# Recognition of a putative acetyltransferase by a helical minibinder

The target, a putative acetyltransferase from Betaproteobacteria (possibly one domain of it): MSIAFETPDQHDVHMLIAELDTYLLERYPPEAVYALNIQELLQPNIQFAVARNDDGAVVGCCAVVLTPDYAEIKRMYVRPAARGTGMGRQLMGALEQTARSAGCPQMVLETGPEQPEALALYERHGFERCGPYGDYPDDPHSVFMRKALN

The starting binder, 94 residues long: EDDEERALRRRLRRLIAALYRRLRRLLARRIRRKRHGGPGSRTARRALRYVERAYRRYAHSDDIYALAELFQYLRRFFHRFRRHNGGFSFRFRQ

The predicted pose of the binder on its target:
């Protein structure tokens, strides 16, 4: 099992992102899903991490959007079959290291209220709930979290 | 062809069809409210043409990339017009 920073423009990543989008849109209205597509993930201030199992298959991903004010976690997903192996924790660690190296003062994220496993992962990683950041509205379908990196 | 990919395509097609029907109804309502073809009606008519063309071209594709792109494309129109249609409250979202 390995984590590496890779281009999101790969067949298996497109499949993974489509799987994530389908999952979200079965649970949340379209206007409440704040998703980056593959083209947007290619922007130079975005680092994209890919998790691979021992067979080299893509089983998870996450992105960090680096800004002077914060590092935003986007597109966090681990396939169900790969959950419970510590892969989410490893992805978070890789992204935090990147944010610290870039000098970001904090990490932030937005997720849905009906994501108990993700919320638990973020809380164990030191995130705490906060209000909206950036251009996000105060949306009842959104839970915002923050972690200081000082 | 992977059974998991085939299942994902079926799910995407169902979601795309549902979103398309909702978006068409929203745009048609916007067009009717501007009977004299004002700027809002012209914008909604253009959006409807784009939405219908994209759906017709890609909704039955066997290419999962095309389906995912179509879904994101339609979602952007829906998000744009839902916000501007203030009375579009959260119908049946419970």
């Amino acid at each position: 099992m390995s984590i590496a920073f890779e281009t999101p423009d790969q067949h298996d990543v497109h499949m993974l992102i489509a799987e994530l989008d389908t999952y979200l849109l079965e649970r949340y209205p379209p206007e409440a899903v704040y998703a980056l597509n593959i083209q947007e993930l290619l922007q130079p201030n975005i680092q994209f991490a890919v998790a691979r199992n021992d067979d080299g298959a893509v089983v998870g991903c996450c992105a960090v959007v680096l800004t002077p004010d914060y590092a935003e976690i986007k597109r966090m997903y681990v396939r169900p079959a790969a959950r419970g192996t510590g892969m989410g924790r490893q992805l978070m660690g890789a992204l935090e290291q990147t944010a610290r190296s870039a000098g970001c003062p904090q990490m932030v994220l937005e997720t849905g209220p009906e994501q108990p496993e993700a919320l638990a992962l973020y809380e164990r990683h030191g995130f705490e709930r906060c209000g909206p950041y950036g251009d996000y509205p105060d949306d009842p379908h959104s839970v915002f979290m923050r972690k200081a990196l000082n | 062809e992977d059974d998991e990919e085939r299942a994902l395509r079926r799910r995407l097609r169902r979601l795309i069809a549902a979103l398309y029907r909702r978006l068409r109804r929203l745009l048609a309502r916007r067009i009717r409210r501007k009977r004299h073809g004002g700027p809002g009606s012209r914008t909604a008519r253009r959006a409807l043409r784009y939405v219908e063309r994209a759906y017709r071209r890609y909704a039955h594709s066997d290419d999962i990339y095309a389906l995912a792109e179509l879904f994101q494309y339609l979602r952007r129109f829906f998000h744009r017009f839902r916000r501007h249609n203030g009375g579009f409250s959260f119908r049946f979202r419970q």

The site centres on a helical stretch of the target, from H11 to E26, where nonpolar M15, I17, A18 and L25 mingle with polar T22 and acidic E19, D21 and E26. Beyond it lie a short helical turn containing P30 and E31, a loop bearing V33, Y34 and A35, and two more acids, E40 and D139.

All structures and binding effects described here are computed, and experiments might tell a different story. Each round mutates the parent sequence, meaning the best design so far. At the outset, the binder has no reliable predicted position on the target.

## 1. L12P

Proline replaces L12 in the binder's first helix, where no target contact can yet be assigned. The mutation is predicted to diminish binding and is dropped. The binder's placement stays uncertain, but proline lacks a backbone amide hydrogen and may disrupt the helix.

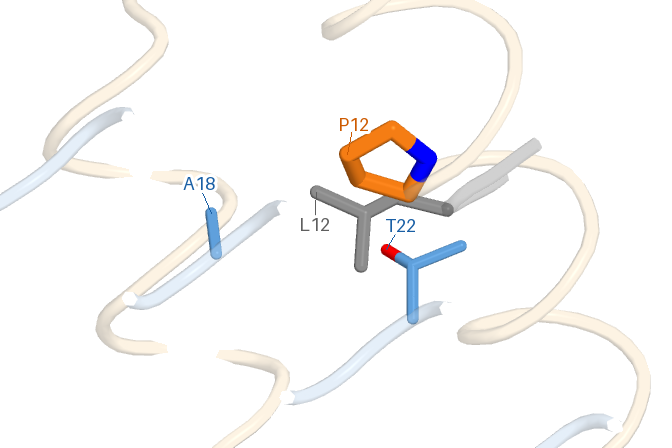
L12P near target A18 and T22, with the old side chain in gray, the new one in orange and target residues in blue. In every panel, a dashed line is a polar contact in that particular model; the description keeps to bonds found in a majority of the models.

## 2. R11E

Binder R11, also in the first helix and without a known partner, changes from a positive side chain to a negative one. The reversal is predicted to diminish binding, so the parent sequence stands. No dependable contacts emerge, although glutamate would plausibly be a poor match for an acidic site.

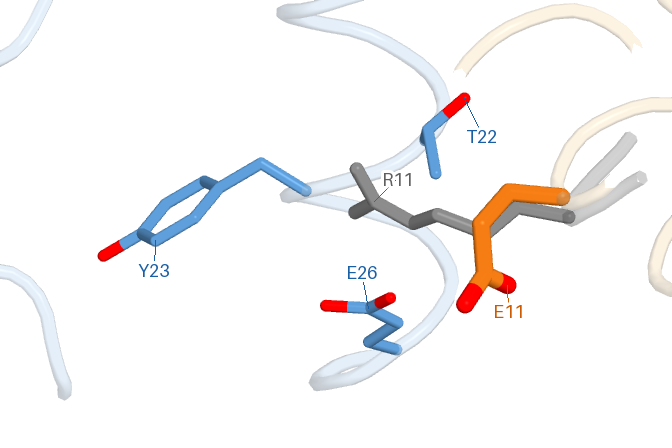
R11E with target T22, Y23 and E26.

## 3. R11Y

The same arginine gives way to a neutral, aromatic tyrosine. This too is predicted to diminish binding and is set aside. The complex remains ill defined, but the result suggests that added negative charge is not the only way to do harm here.

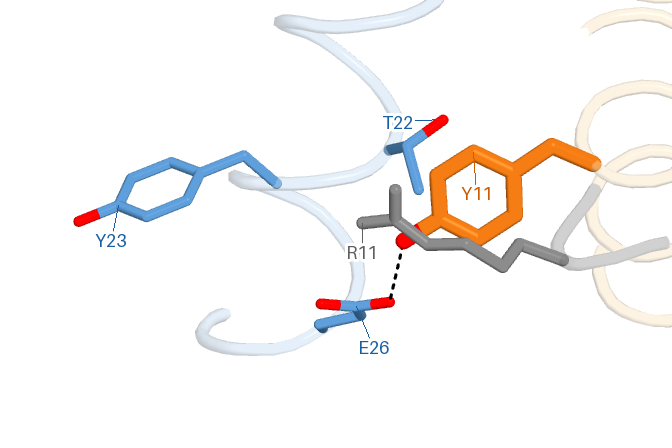
R11Y beside target T22, Y23 and E26.

## 4. R11M/H79Q

Flexible, nonpolar methionine takes binder position 11, while glutamine replaces H79 in the third helix. Neither original residue has an established contact. Together the mutations are predicted to diminish binding, and both are discarded. No trustworthy arrangement results, and their effects cannot be separated.

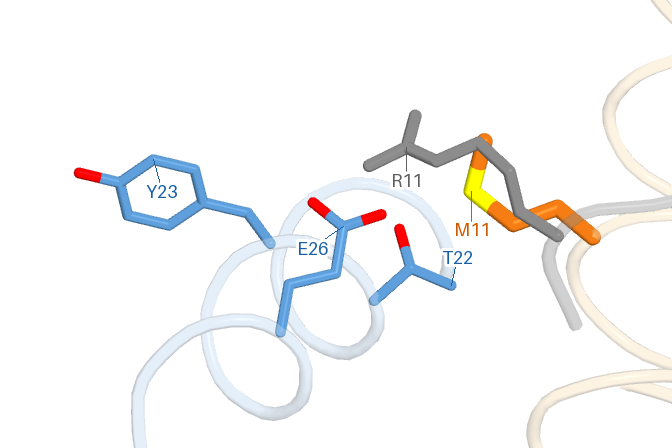
R11M with target T22, Y23 and E26.

## 5. R11G

Glycine removes the side chain of binder R11, whose partners are still unknown. The prediction is for diminished binding, and arginine stays. With no settled interface to inspect, lost charge and a floppier helix are both possible causes.

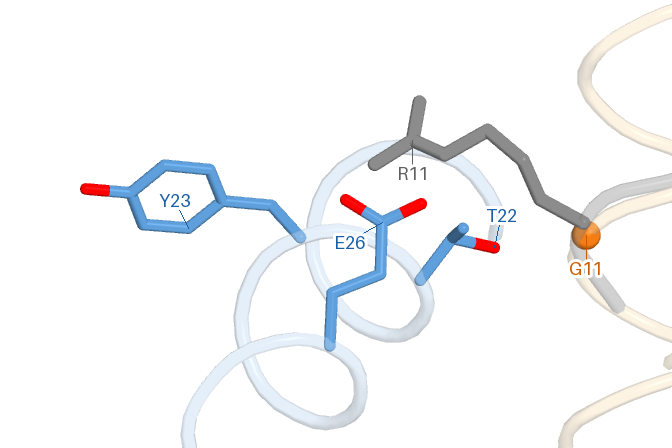
R11G near target T22, Y23 and E26.

## 6. E5D/R11Y/R82Q

Tyrosine returns at binder position 11, joined by a shorter acid at position 5 in the first helix and a neutral amide at position 82 in the third. None of the replaced residues has a defined partner. The combination is predicted to diminish binding and is not kept. Its placement is unresolved, though giving up two arginines may weaken attraction to the acidic site.

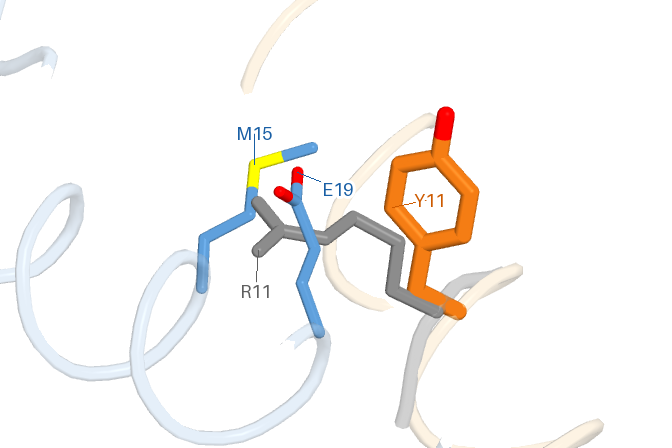
R11Y with target M15 and E19, the old binder laid onto the new pose.

## 7. R11N/F78M/R82W

Asparagine enters the binder's first helix, and methionine and tryptophan its third, all at positions without assigned contacts. This set is also predicted to diminish binding and is rejected. No credible interface explains why. Every variant lacking R11 has fared worse, which hints that arginine is useful there.

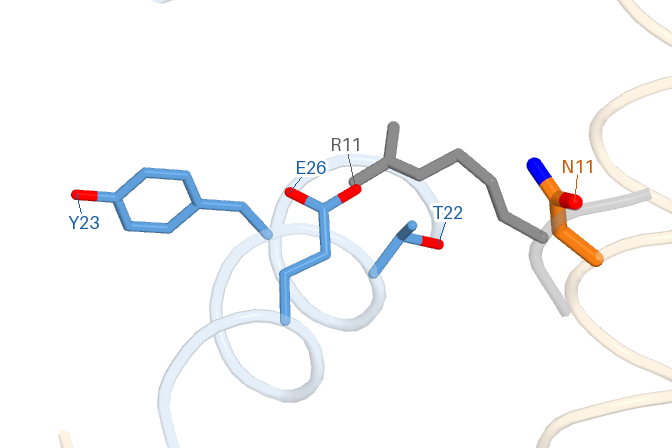
R11N beside target T22, Y23 and E26.

## 8. F78Q

Binder F78, with no identified neighbour on the target, trades its aromatic ring for a polar amide. Predicted binding diminishes, and the parent sequence is retained. The binder still cannot be placed, so a need for nonpolar character here is only a conjecture.

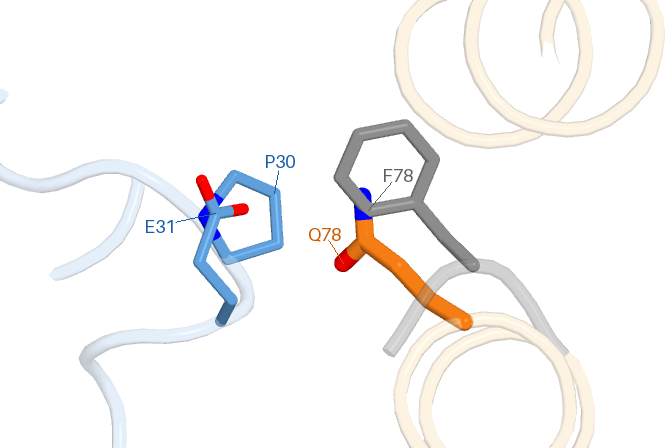
F78Q with target P30 and E31.

## 9. A68R

In the binder's third helix, a long, charged arginine replaces small A68, whose contacts are undetermined. The mutation is predicted to diminish binding and is abandoned. The uncertain geometry offers no explanation, but extra positive charge is evidently not helpful everywhere.

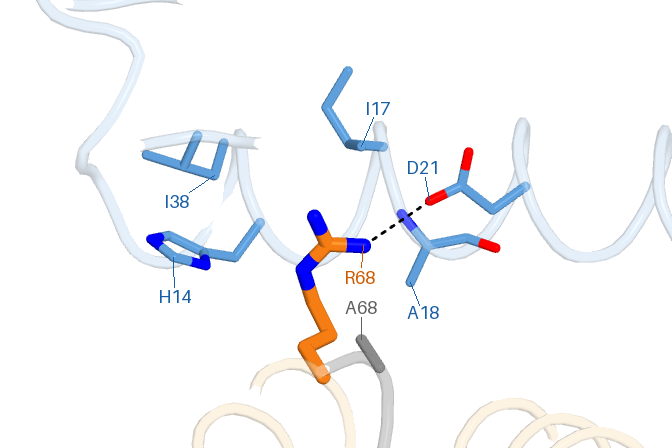
A68R among target H14, I17, A18, D21 and I38.

## 10. I64P/Y65L

Two adjacent residues near the start of the binder's third helix, neither with a known contact, become proline and leucine. The pair is predicted to boost binding and enters the parent sequence.

The binder now takes up a well-defined position, with P64 against target M15 and L65 against target H11 and H14. Proline is often well tolerated in a helix's first turn and may steady this end, while leucine may fit more easily than tyrosine. Neither mutation can be credited alone.

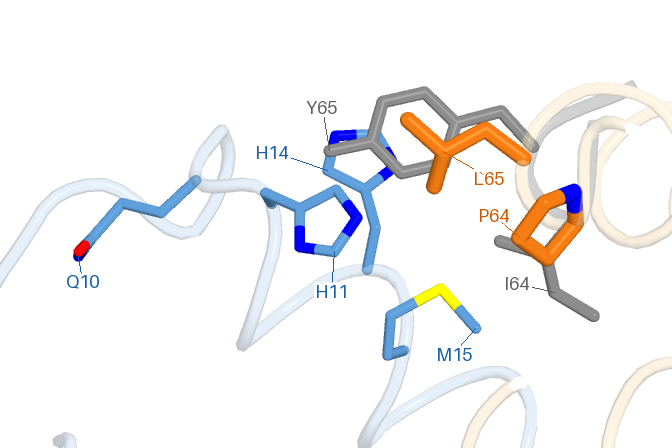
I64P/Y65L with target Q10, H11, H14 and M15.

## 11. L8M

Methionine replaces L8 of the binder's first helix, which rests against target M15, A18 and E19. The exchange is predicted to diminish binding, so leucine remains. The variant loses its reliable placement altogether. Branched leucine may fill this patch better than a more flexible chain does.

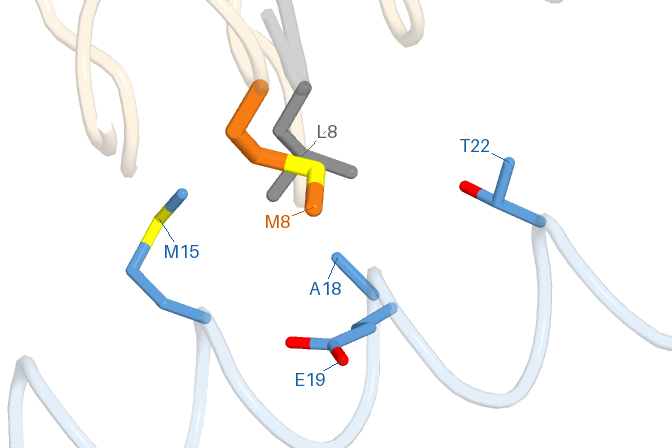
L8M with target M15, A18, E19 and T22.

## 12. A68H

Binder A68, which only grazes target A18, becomes histidine. This mutation is predicted to boost binding greatly and is carried forward.

H68 lies against target A18 and D21 and forms a hydrogen bond to D21. Its ring probably fills spare room while offering the acid a partner at the right distance. The arginine of round 9 may have been too long, although it was tried in a different parent sequence.

The binder also shifts. Its E5 meets target M15 and its L8 meets T22, while its R11 approaches the like charge of target R27. Binder R22 loses its contact with P30 and its salt bridge to E31, and binder F71 leaves D21. The gain may therefore reflect more than the new hydrogen bond.

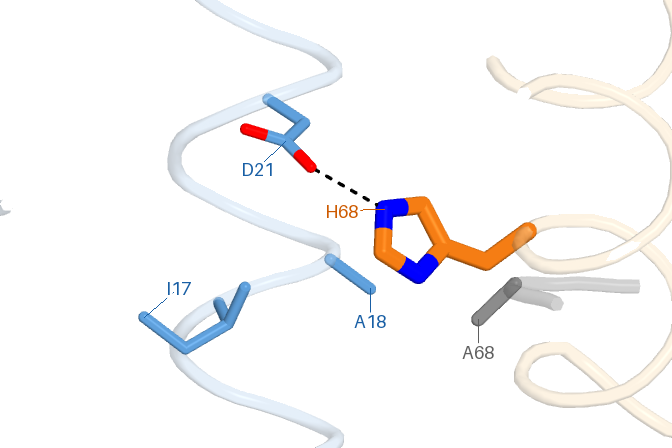
A68H with target I17, A18 and D21.

## 13. L12I/F78I/F88L

Three nonpolar binder residues change. L12 in the first helix brushes target T22, F78 in the third leans on target P30, and F88 in a loop has no lasting contact. The trio is predicted to boost binding and joins the parent sequence.

I12 lightly touches target A18 and T22, I78 keeps the contact with P30, and L88 remains unengaged. The binder shifts again: its R22 regains the salt bridge to E31, its L65 meets H11, and its H68 reaches H14. Binder E5 and L8 part from M15 and A18 respectively, and binder R11 withdraws from target R27. Better charge pairing may contribute, but no single mutation is shown to cause it.

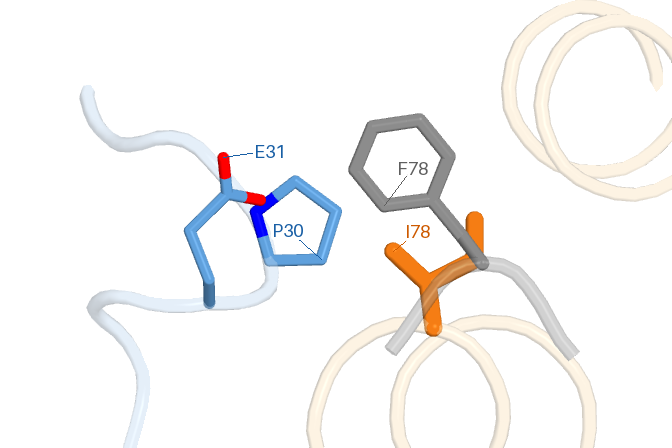
F78I beside target P30 and E31.

## 14. D3R/E69S/S89R

These mutations remove two acids and add two arginines across the binder's first helix (D3), third helix (E69) and a loop (S89). None of the old residues touches the target consistently. Predicted binding is essentially unchanged, and the parent sequence stands. The new residues make no steady contacts either, suggesting that positive charge without a partner adds little.

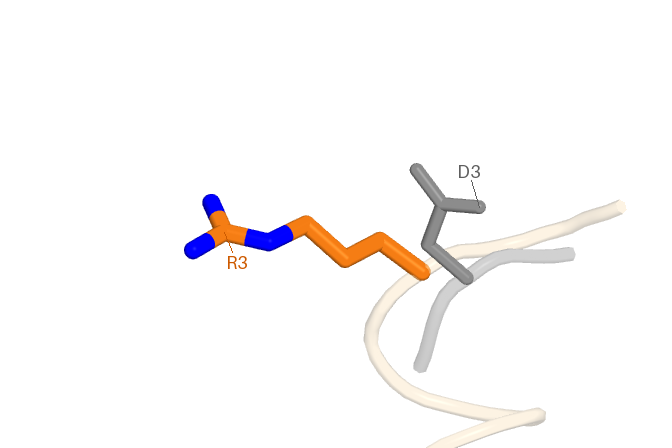
D3R, with no target residue close enough to be drawn.

## 15. L15I/F71M/R75A

Binder L15, in the first helix, sits against target T22, L25 and E26. In the third helix, F71 covers target D21, T22 and L25. Binder R75 touches L25 and hydrogen-bonds to the backbone of A35, while lying near the target's own R75. The three mutations together are predicted to boost binding and are kept.

I15 retains the same neighbours, M71 contacts target D21 and L25, and A75 touches only L25. Binder H68 exchanges H14 for renewed contact and hydrogen bonding with D21, and binder L65 exchanges H11 for M15. Relief of repulsion between the arginines, perhaps helped by smaller side chains around L25, may outweigh the lost backbone hydrogen bond. The individual contributions are unknown.

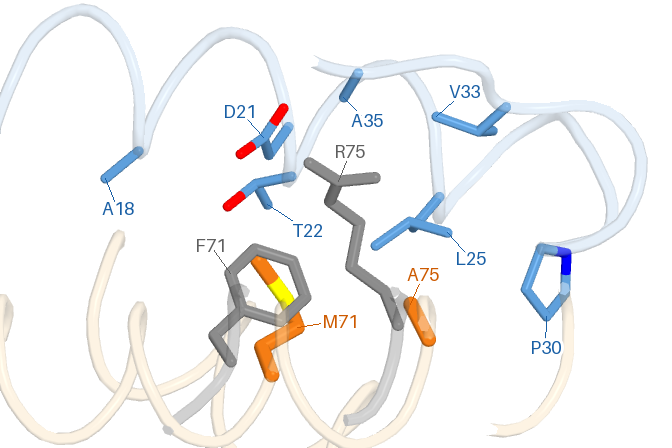
F71M/R75A with target residues including D21, T22, L25, P30 and A35.

## The resulting design

The best design comes from round 15 and carries L12I/L15I/I64P/Y65L/A68H/F71M/R75A/F78I/F88L. It is predicted to bind far better than the starting binder, through a confidently modelled interface.

Its sequence: EDDEERALRRRIRRIIAALYRRLRRLLARRIRRKRHGGPGSRTARRALRYVERAYRRYAHSDDPLALHELMQYLARFIHRFRRHNGGLSFRFRQ

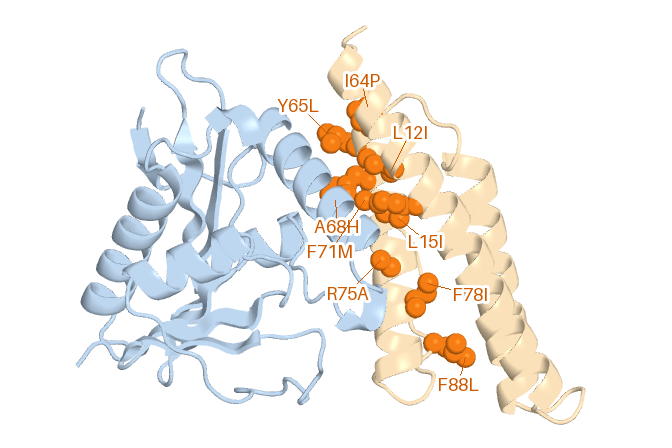
The whole final complex, with the target in pale blue, the binder in pale orange and side chains that differ from the start as orange spheres.

## What this target wants from a binder

The predictions favor two helices that present aliphatic side chains to the site. On the binder's first helix, L8 meets target E19 and T22, I15 meets T22, L25 and E26, and L19 meets P30. On the third, P64 and L65 cover the region around target M15, M71 and A75 adjoin L25, and I78 rests on P30. The clearest single preference is for histidine at binder position 68, which, like binder Q72, hydrogen-bonds to target D21.

Around this core, the favored design pairs arginines with particular acids: binder R11 with target E26, R22 with E31, R76 with E40, and R83 with D139. Binder R76, H79 and R83 also form hydrogen bonds to the target backbone between P30 and A35. Among these binder positions only R11 is tested alone, so the other roles rest mainly on the modelled structure.

The predictions disfavor methionine at binder position 8 and, in the poorly placed starting design, replacement of R11, proline at 12, arginine at 68 and glutamine at 78. They also suggest keeping positive side chains away from target R27 and R75, and show no clear benefit from the positive charge added outside the interface.